Student: What surface does this minibinder cover on its target, a BrnT family toxin from Alphaproteobacteria?

Target: MKIGFDEAKSERNRRERGFGFELAYQFDFETAVIVPDDRCNYGEERSRAFGRIVGLPFCVVFTMRSGVLRVISMRRVHIKEAKAHGI

Starting binder: GEVLTSTAPASATEDEIAAEVRRALAENGYDTTGKLILDQDRDGDRVIVDVFRPDGTPVALVILLLQ

Predicted starting complex, target first:
Amino acid sequence: MKIGFDEAKSERNRRERGFGFELAYQFDFETAVIVPDDRCNYGEERSRAFGRIVGLPFCVVFTMRSGVLRVISMRRVHIKEAKAHGI
Amino acid sequence: GEVLTSTAPASATEDEIAAEVRRALAENGYDTTGKLILDQDRDGDRVIVDVFRPDGTPVALVILLLQ
Repeated sequence: MKIGFDEAKSERNRRERGFGFELAYQFDFETAVIVPDDRCNYGEERSRAFGRIVGLPFCVVFTMRSGVLRVISMRRVHIKEAKAHGI
Repeated sequence: GEVLTSTAPASATEDEIAAEVRRALAENGYDTTGKLILDQDRDGDRVIVDVFRPDGTPVALVILLLQ
């Protein structure tokens, strides 16, 4: 699977959250619960993937561009939120 | 998740956007005394900011119209 992301955004995530978007290579997309991100009109199709990395729950916001999964944002999720999304 | 809207100059920097987001949140009754994590996404004539607490709790989506 090809994964792409904005390097500056990834580095900001590393400063703010302790990990960069390269961690998405360890994310289990196969078992993730994927929902549309319809909180506003982004002008392109965005999705939220709720899943796990080494058993820990994460949320990946992404879009598909020319066969590449583009990571827009990535965060840890609370147990409450993980349960709410069935992961 | 509440969706809030505000405005900012088209010339606004990332830090100026963050300041406006914090101001808009405070004006709408959110506790802004602690650290917030802001995911900024500049898209044409707007910036879409997804706001979280450090523990990952979602706070709001703030949309700034650039003028």

Tutor: It covers a largely basic patch, including target K9, R12 and R17 in helices, R75 on a strand, and a loop stretch carrying R39, C40 and Y42. The binder meets it mostly with acidic and hydrophobic side chains on its strands. All structures and binding effects here are computed predictions and are not experimental results. We compare each variant with the reference, the best design so far.

Student: What does D to E at position 41, on the binder's second strand, do?

Tutor: Predicted affinity falls. D41 forms salt bridges with target K9 and R46, whereas the variant cannot be placed reliably. Glutamate keeps the charge, so its extra length probably fits poorly between those partners.

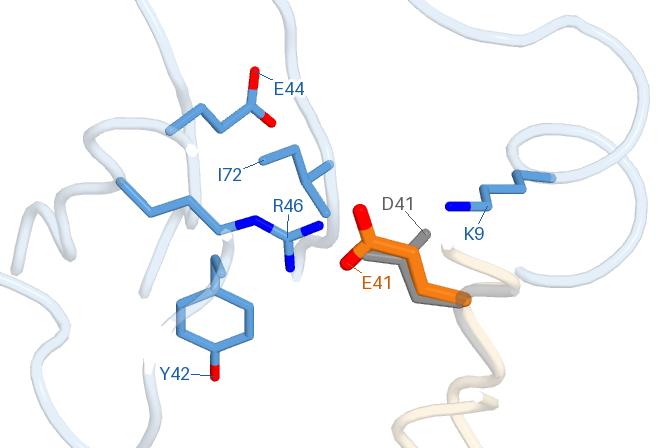
D to E at position 41 is overlaid on the reference pose near target K9 and R46, with the old side chain gray, the new orange and target residues blue. Throughout, dashed lines are the polar contacts of just the one model drawn; a bond that most other predictions lack is treated as absent in the text.

Student: And L to I at position 61, on the fourth strand?

Tutor: Predicted affinity is about the same, so L61 stays. Leucine rests against target R39 and C40, and isoleucine keeps only R39. Meanwhile, binder R46 gains packing and a backbone hydrogen bond with target Y42, which may offset the loss.

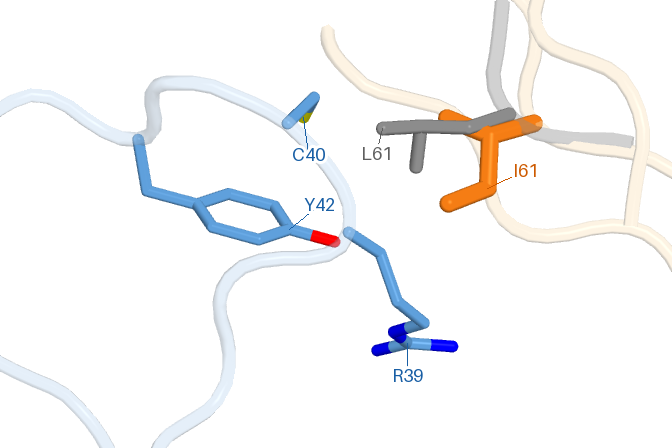
L to I at position 61 is shown with target R39, C40 and Y42.

Student: What about D to I at position 43, on the second strand?

Tutor: This substitution is predicted to boost binding, and it enters the reference. Aspartate only grazes target Y42, while isoleucine packs against it. An aromatic ring plausibly makes a better partner for a hydrocarbon than for a carboxylate.

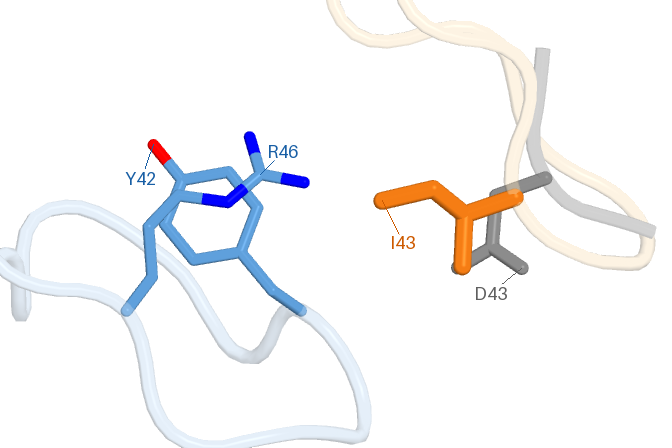
D to I at position 43 is shown with target Y42 and R46.

Student: Suppose we combine K to N at position 35, D to S at position 39, G to T at position 56 and L to D at position 61?

Tutor: Predicted affinity is far lower, and no dependable pose emerges. In the reference, K35 pairs with target E16, D39 pairs with target R17, G56 skims target R75, and L61 lies against target R39 and C40. Removing two charged partners and a hydrophobic contact could all hurt, but their shares cannot be separated.

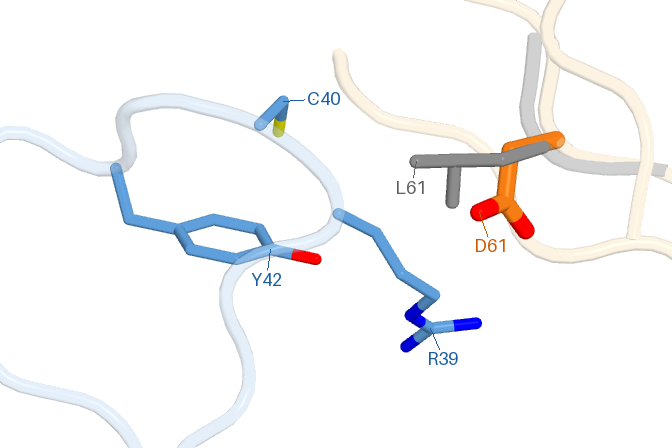
L to D at position 61 is overlaid on the reference pose near target R39, C40 and Y42.

Student: How does F to P at position 52, on the third strand, fare?

Tutor: Predicted affinity falls sharply. F52 lies against target R75, and with proline the binding arrangement becomes uncertain. Proline removes the aromatic ring and a backbone hydrogen-bond donor, so it may disturb both contact and strand.

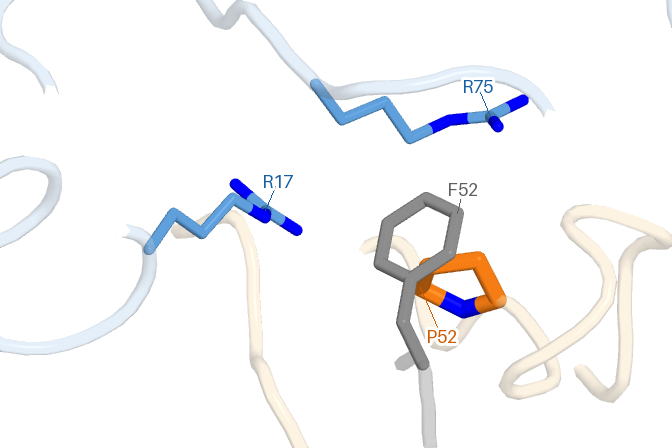
F to P at position 52 is shown with target R17 and R75.

Student: What happens with D to V at position 39, on the second strand?

Tutor: It is predicted to diminish binding greatly, leaving no trustworthy pose. Valine suits strands but cannot replace the salt bridge to target R17, which suggests that the charge matters here.

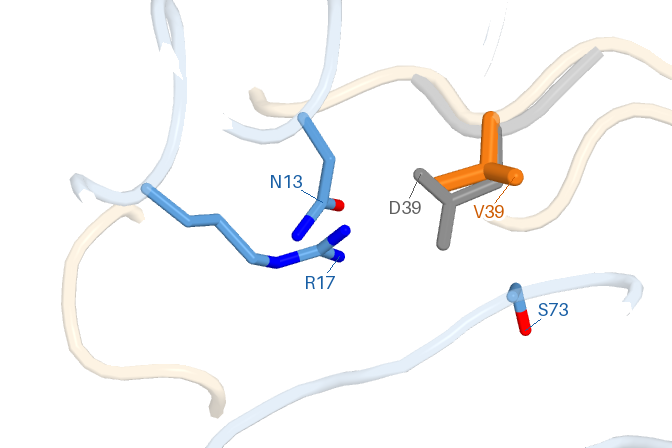
D to V at position 39 is overlaid on the reference pose near target N13, R17 and S73.

Student: And F to Q at position 52?

Tutor: Predicted affinity is lower, and the binder's placement is doubtful. Glutamine fits a strand more readily than proline, but probably cannot offer target R75 the broad face that phenylalanine does.

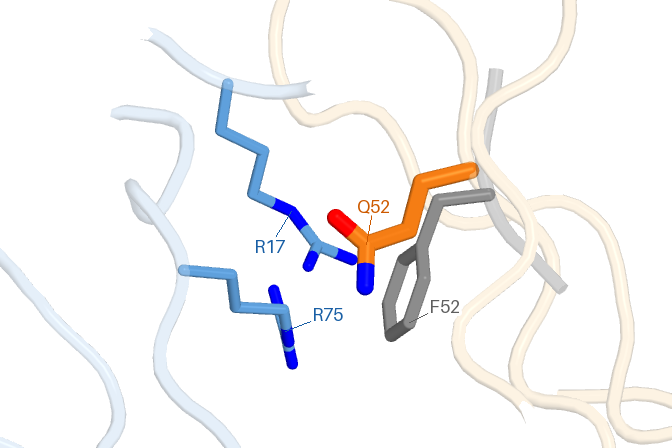
F to Q at position 52 is shown with target R17 and R75.

Student: What follows from I to P at position 37, on the second strand?

Tutor: There is a steep fall in predicted affinity. I37 nestles against target E16 and R17, whereas the variant has no settled pose. Proline may both spoil that packing and distort the strand carrying D39 and D41.

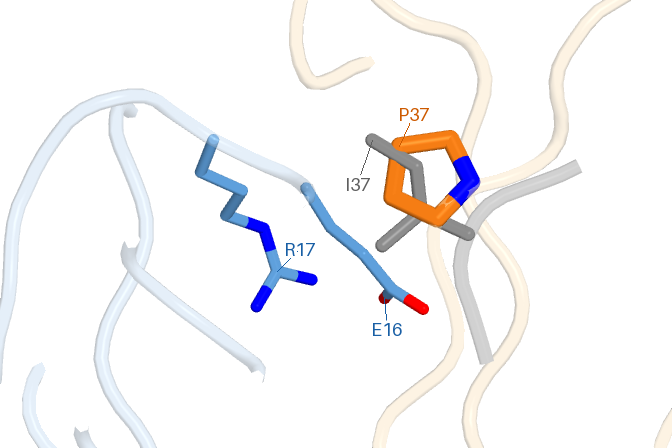
I to P at position 37 is shown with target E16 and R17.

Student: Consider K to F at position 35, Q to H at position 40, D to L at position 50 and F to Y at position 52.

Tutor: Together they are predicted to diminish binding severely, with no reliable complex to inspect. They remove the charges through which K35 pairs with target E16 and D50 with target R39. They also alter Q40, which brushes target K9, and the ring against target R75. The lost salt bridges are plausible causes, but no single substitution can be blamed.

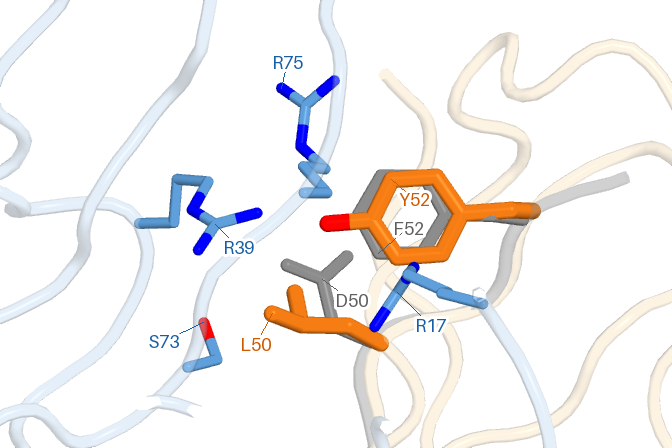
D to L at position 50 and F to Y at position 52 are overlaid on the reference pose near target R39 and R75.

Student: What about E to W at position 14, L to W at position 38, R to L at position 46 and F to R at position 52?

Tutor: Predicted affinity is much lower, and the pose is unresolved. In the reference, E14 forms a salt bridge with target R12, L38 grazes that same arginine, and binder R46 hydrogen-bonds to the backbone of target N41. The variant removes the E14 and R46 side chains, adds bulk, and puts a positive charge where F52 meets target R75. Any of these could contribute.

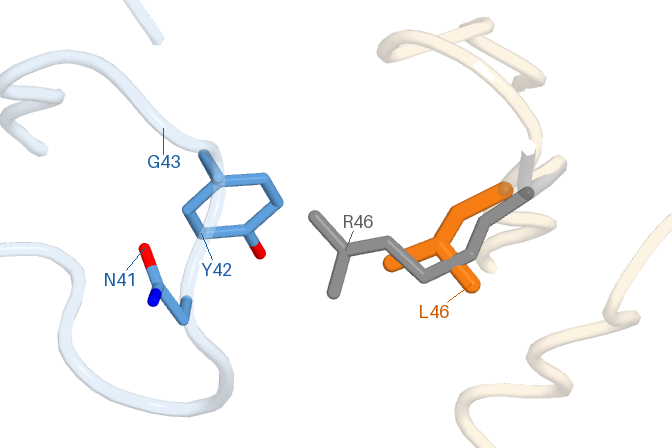
R to L at position 46 is overlaid on the reference pose near target N41, Y42 and G43.

Student: How about P to L at position 58, in a binder loop?

Tutor: Predicted affinity falls, and the placement becomes uncertain. P58 has only a glancing contact with target E81, which explains little. Its rigidity may help shape the loop.

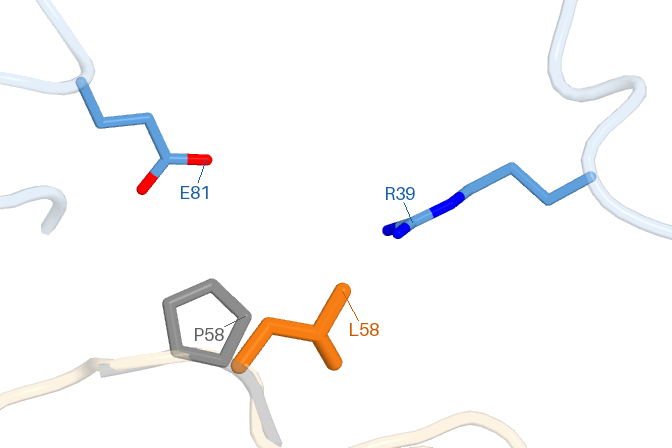
P to L at position 58 is shown with target R39 and E81.

Student: And G to D at position 56, in the same loop?

Tutor: Predicted affinity rises substantially, and this becomes the reference. Glycine hardly reaches target R75. Aspartate packs against target R17, R75 and R76, forms salt bridges with R17 and R76, and hydrogen-bonds to the R76 backbone. The likely reason is that a negative charge now sits within a cluster of arginines.

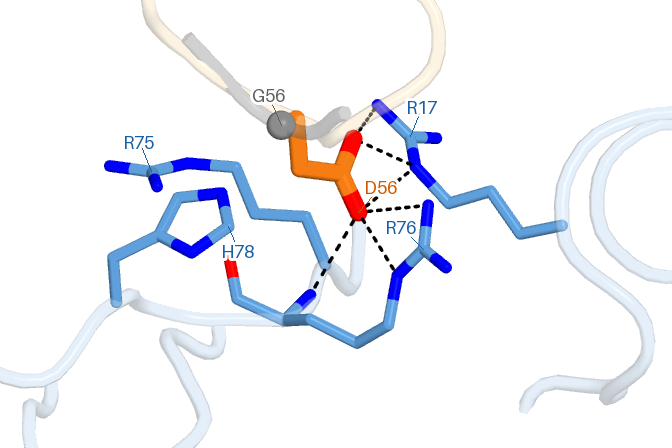
G to D at position 56 is shown with target R17, R75, R76 and H78.

Student: What does F to M at position 52 do?

Tutor: It is predicted to diminish binding. Methionine still lies against target R75, so simply touching it seems insufficient. A flat aromatic ring, which can interact with arginine's positive charge, probably serves better than a flexible chain.

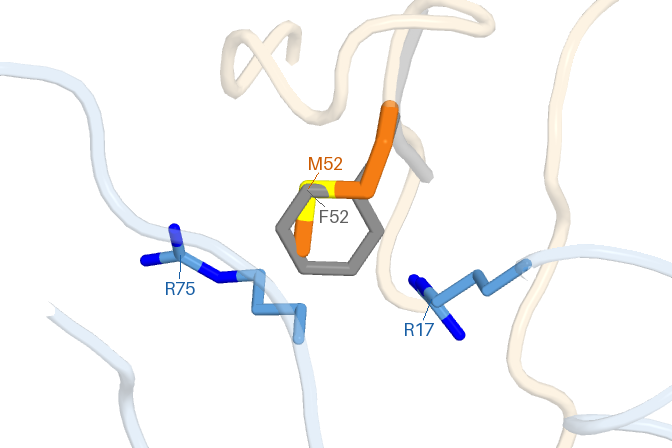
F to M at position 52 is shown with target R17 and R75.

Student: And P to E at position 54, in the nearby loop?

Tutor: Predicted affinity barely moves, so P54 stays. Both residues hydrogen-bond to target R76 through their own backbone, and the glutamate finds no salt bridge. Extra negative charge apparently needs a partner within reach.

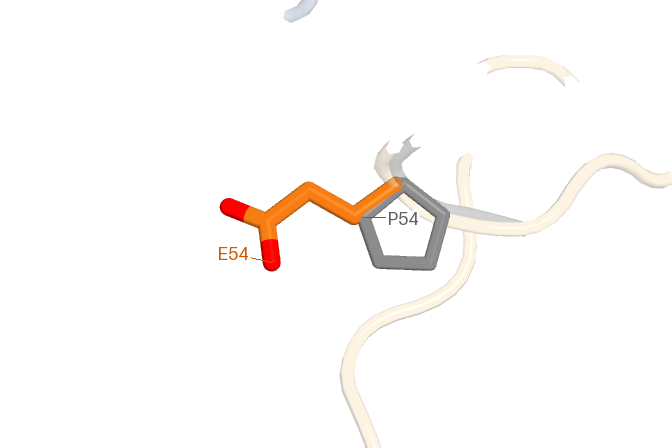
P to E at position 54 is shown with no target residue close enough to be drawn.

Student: Suppose we take N to R at position 28, L to M at position 38, Q to E at position 40 and L to F at position 61?

Tutor: Predicted affinity is higher, and all four enter the reference. Helix position 28 makes no lasting target contact before or after. M38 brushes target R12, where leucine had no steady contact. E40 makes a backbone hydrogen bond to target K9, which glutamine only skimmed. F61 keeps leucine's packing against target R39 and C40 and adds Y42. That broader packing may help, but this variant cannot assign credit.

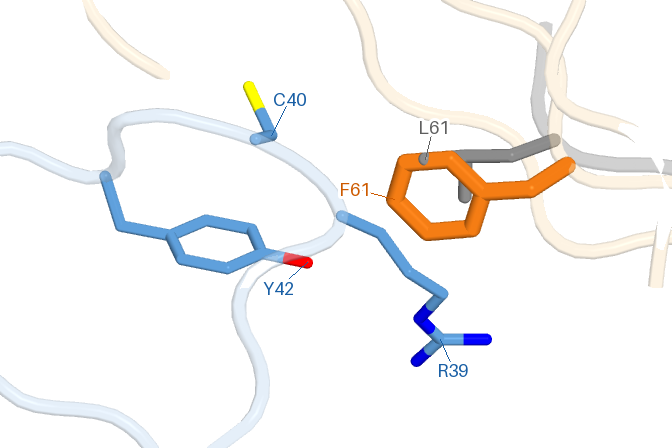
L to F at position 61 is shown with target R39, C40 and Y42.

Student: What if we apply E to Q at position 40?

Tutor: Predicted affinity is essentially unchanged, and the reference keeps E40. The hydrogen bond to target K9 fades to a light touch at little apparent cost. This suggests that the preceding gain comes mainly from somewhere among the other three substitutions.

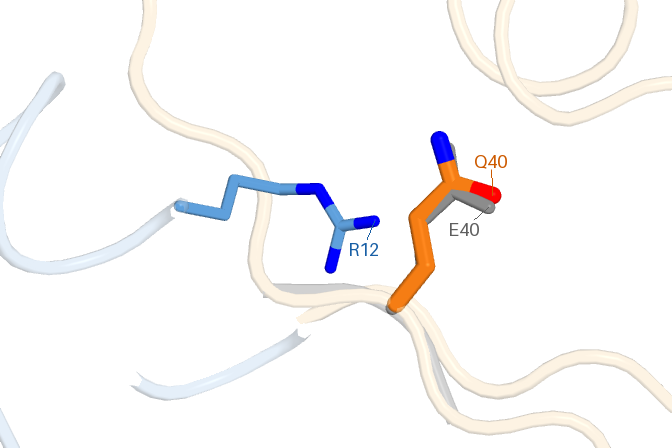
E to Q at position 40 is shown with target R12.

Student: And D to Y at position 41?

Tutor: Predicted affinity falls a long way. Tyrosine packs against target I72 and hydrogen-bonds to target S73, but the salt bridges to target K9 and R46 disappear, and binder D56 loses its packing against target R76. The new contacts seem a poor trade. Together with the glutamate result, this suggests the site prefers a short acid.

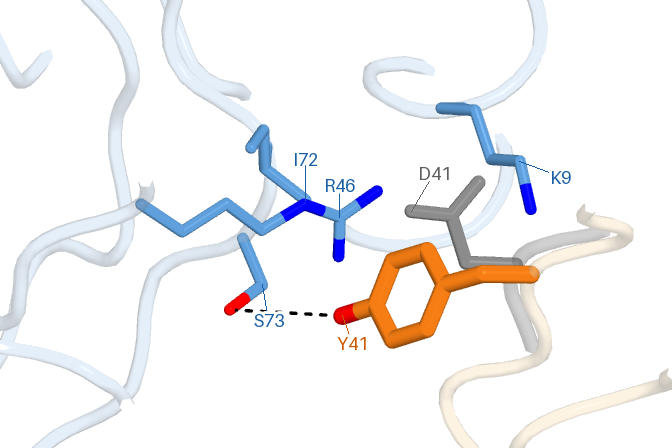
D to Y at position 41 is shown with target K9, R46, I72 and S73.

Student: Which design comes out best overall?

Tutor: It is the reference carrying R28, M38, E40, I43, D56 and F61. Its predicted affinity is far higher than the starting design's, and its interface is modelled with confidence.

Final binder: GEVLTSTAPASATEDEIAAEVRRALAERGYDTTGKLIMDEDRIGDRVIVDVFRPDDTPVAFVILLLQ

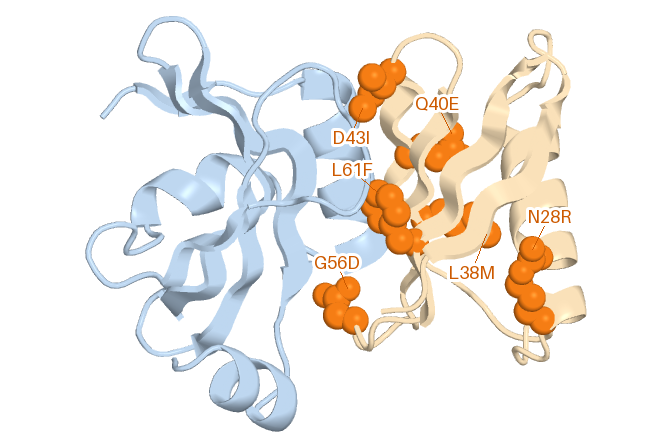
The whole final complex shows the target in pale blue, the binder in pale orange and side chains that differ from the start as orange spheres.

Student: So what does this target want from a binder?

Tutor: The predictions favor short acids placed beside its basic residues: binder D39 at target R17, D41 between target K9 and R46, and D56 among target R17, R75 and R76. Binder E14 and D50 also pair with target R12 and R39, though neither is tested alone.

They also favor hydrophobic packing, with binder F52 against target R75, I37 against target E16 and R17, and I43 against target Y42. Binder I48, F61 and I63 add to the cover over the target loop around C40, although their individual worth is less clear. Positions 40 and 54 tolerate the alternatives tried.

The predictions argue against proline at strand positions 37 and 52, giving up the aromatic ring at 52, removing the charge at 39, lengthening or neutralizing D41, and exchanging loop P58 for leucine.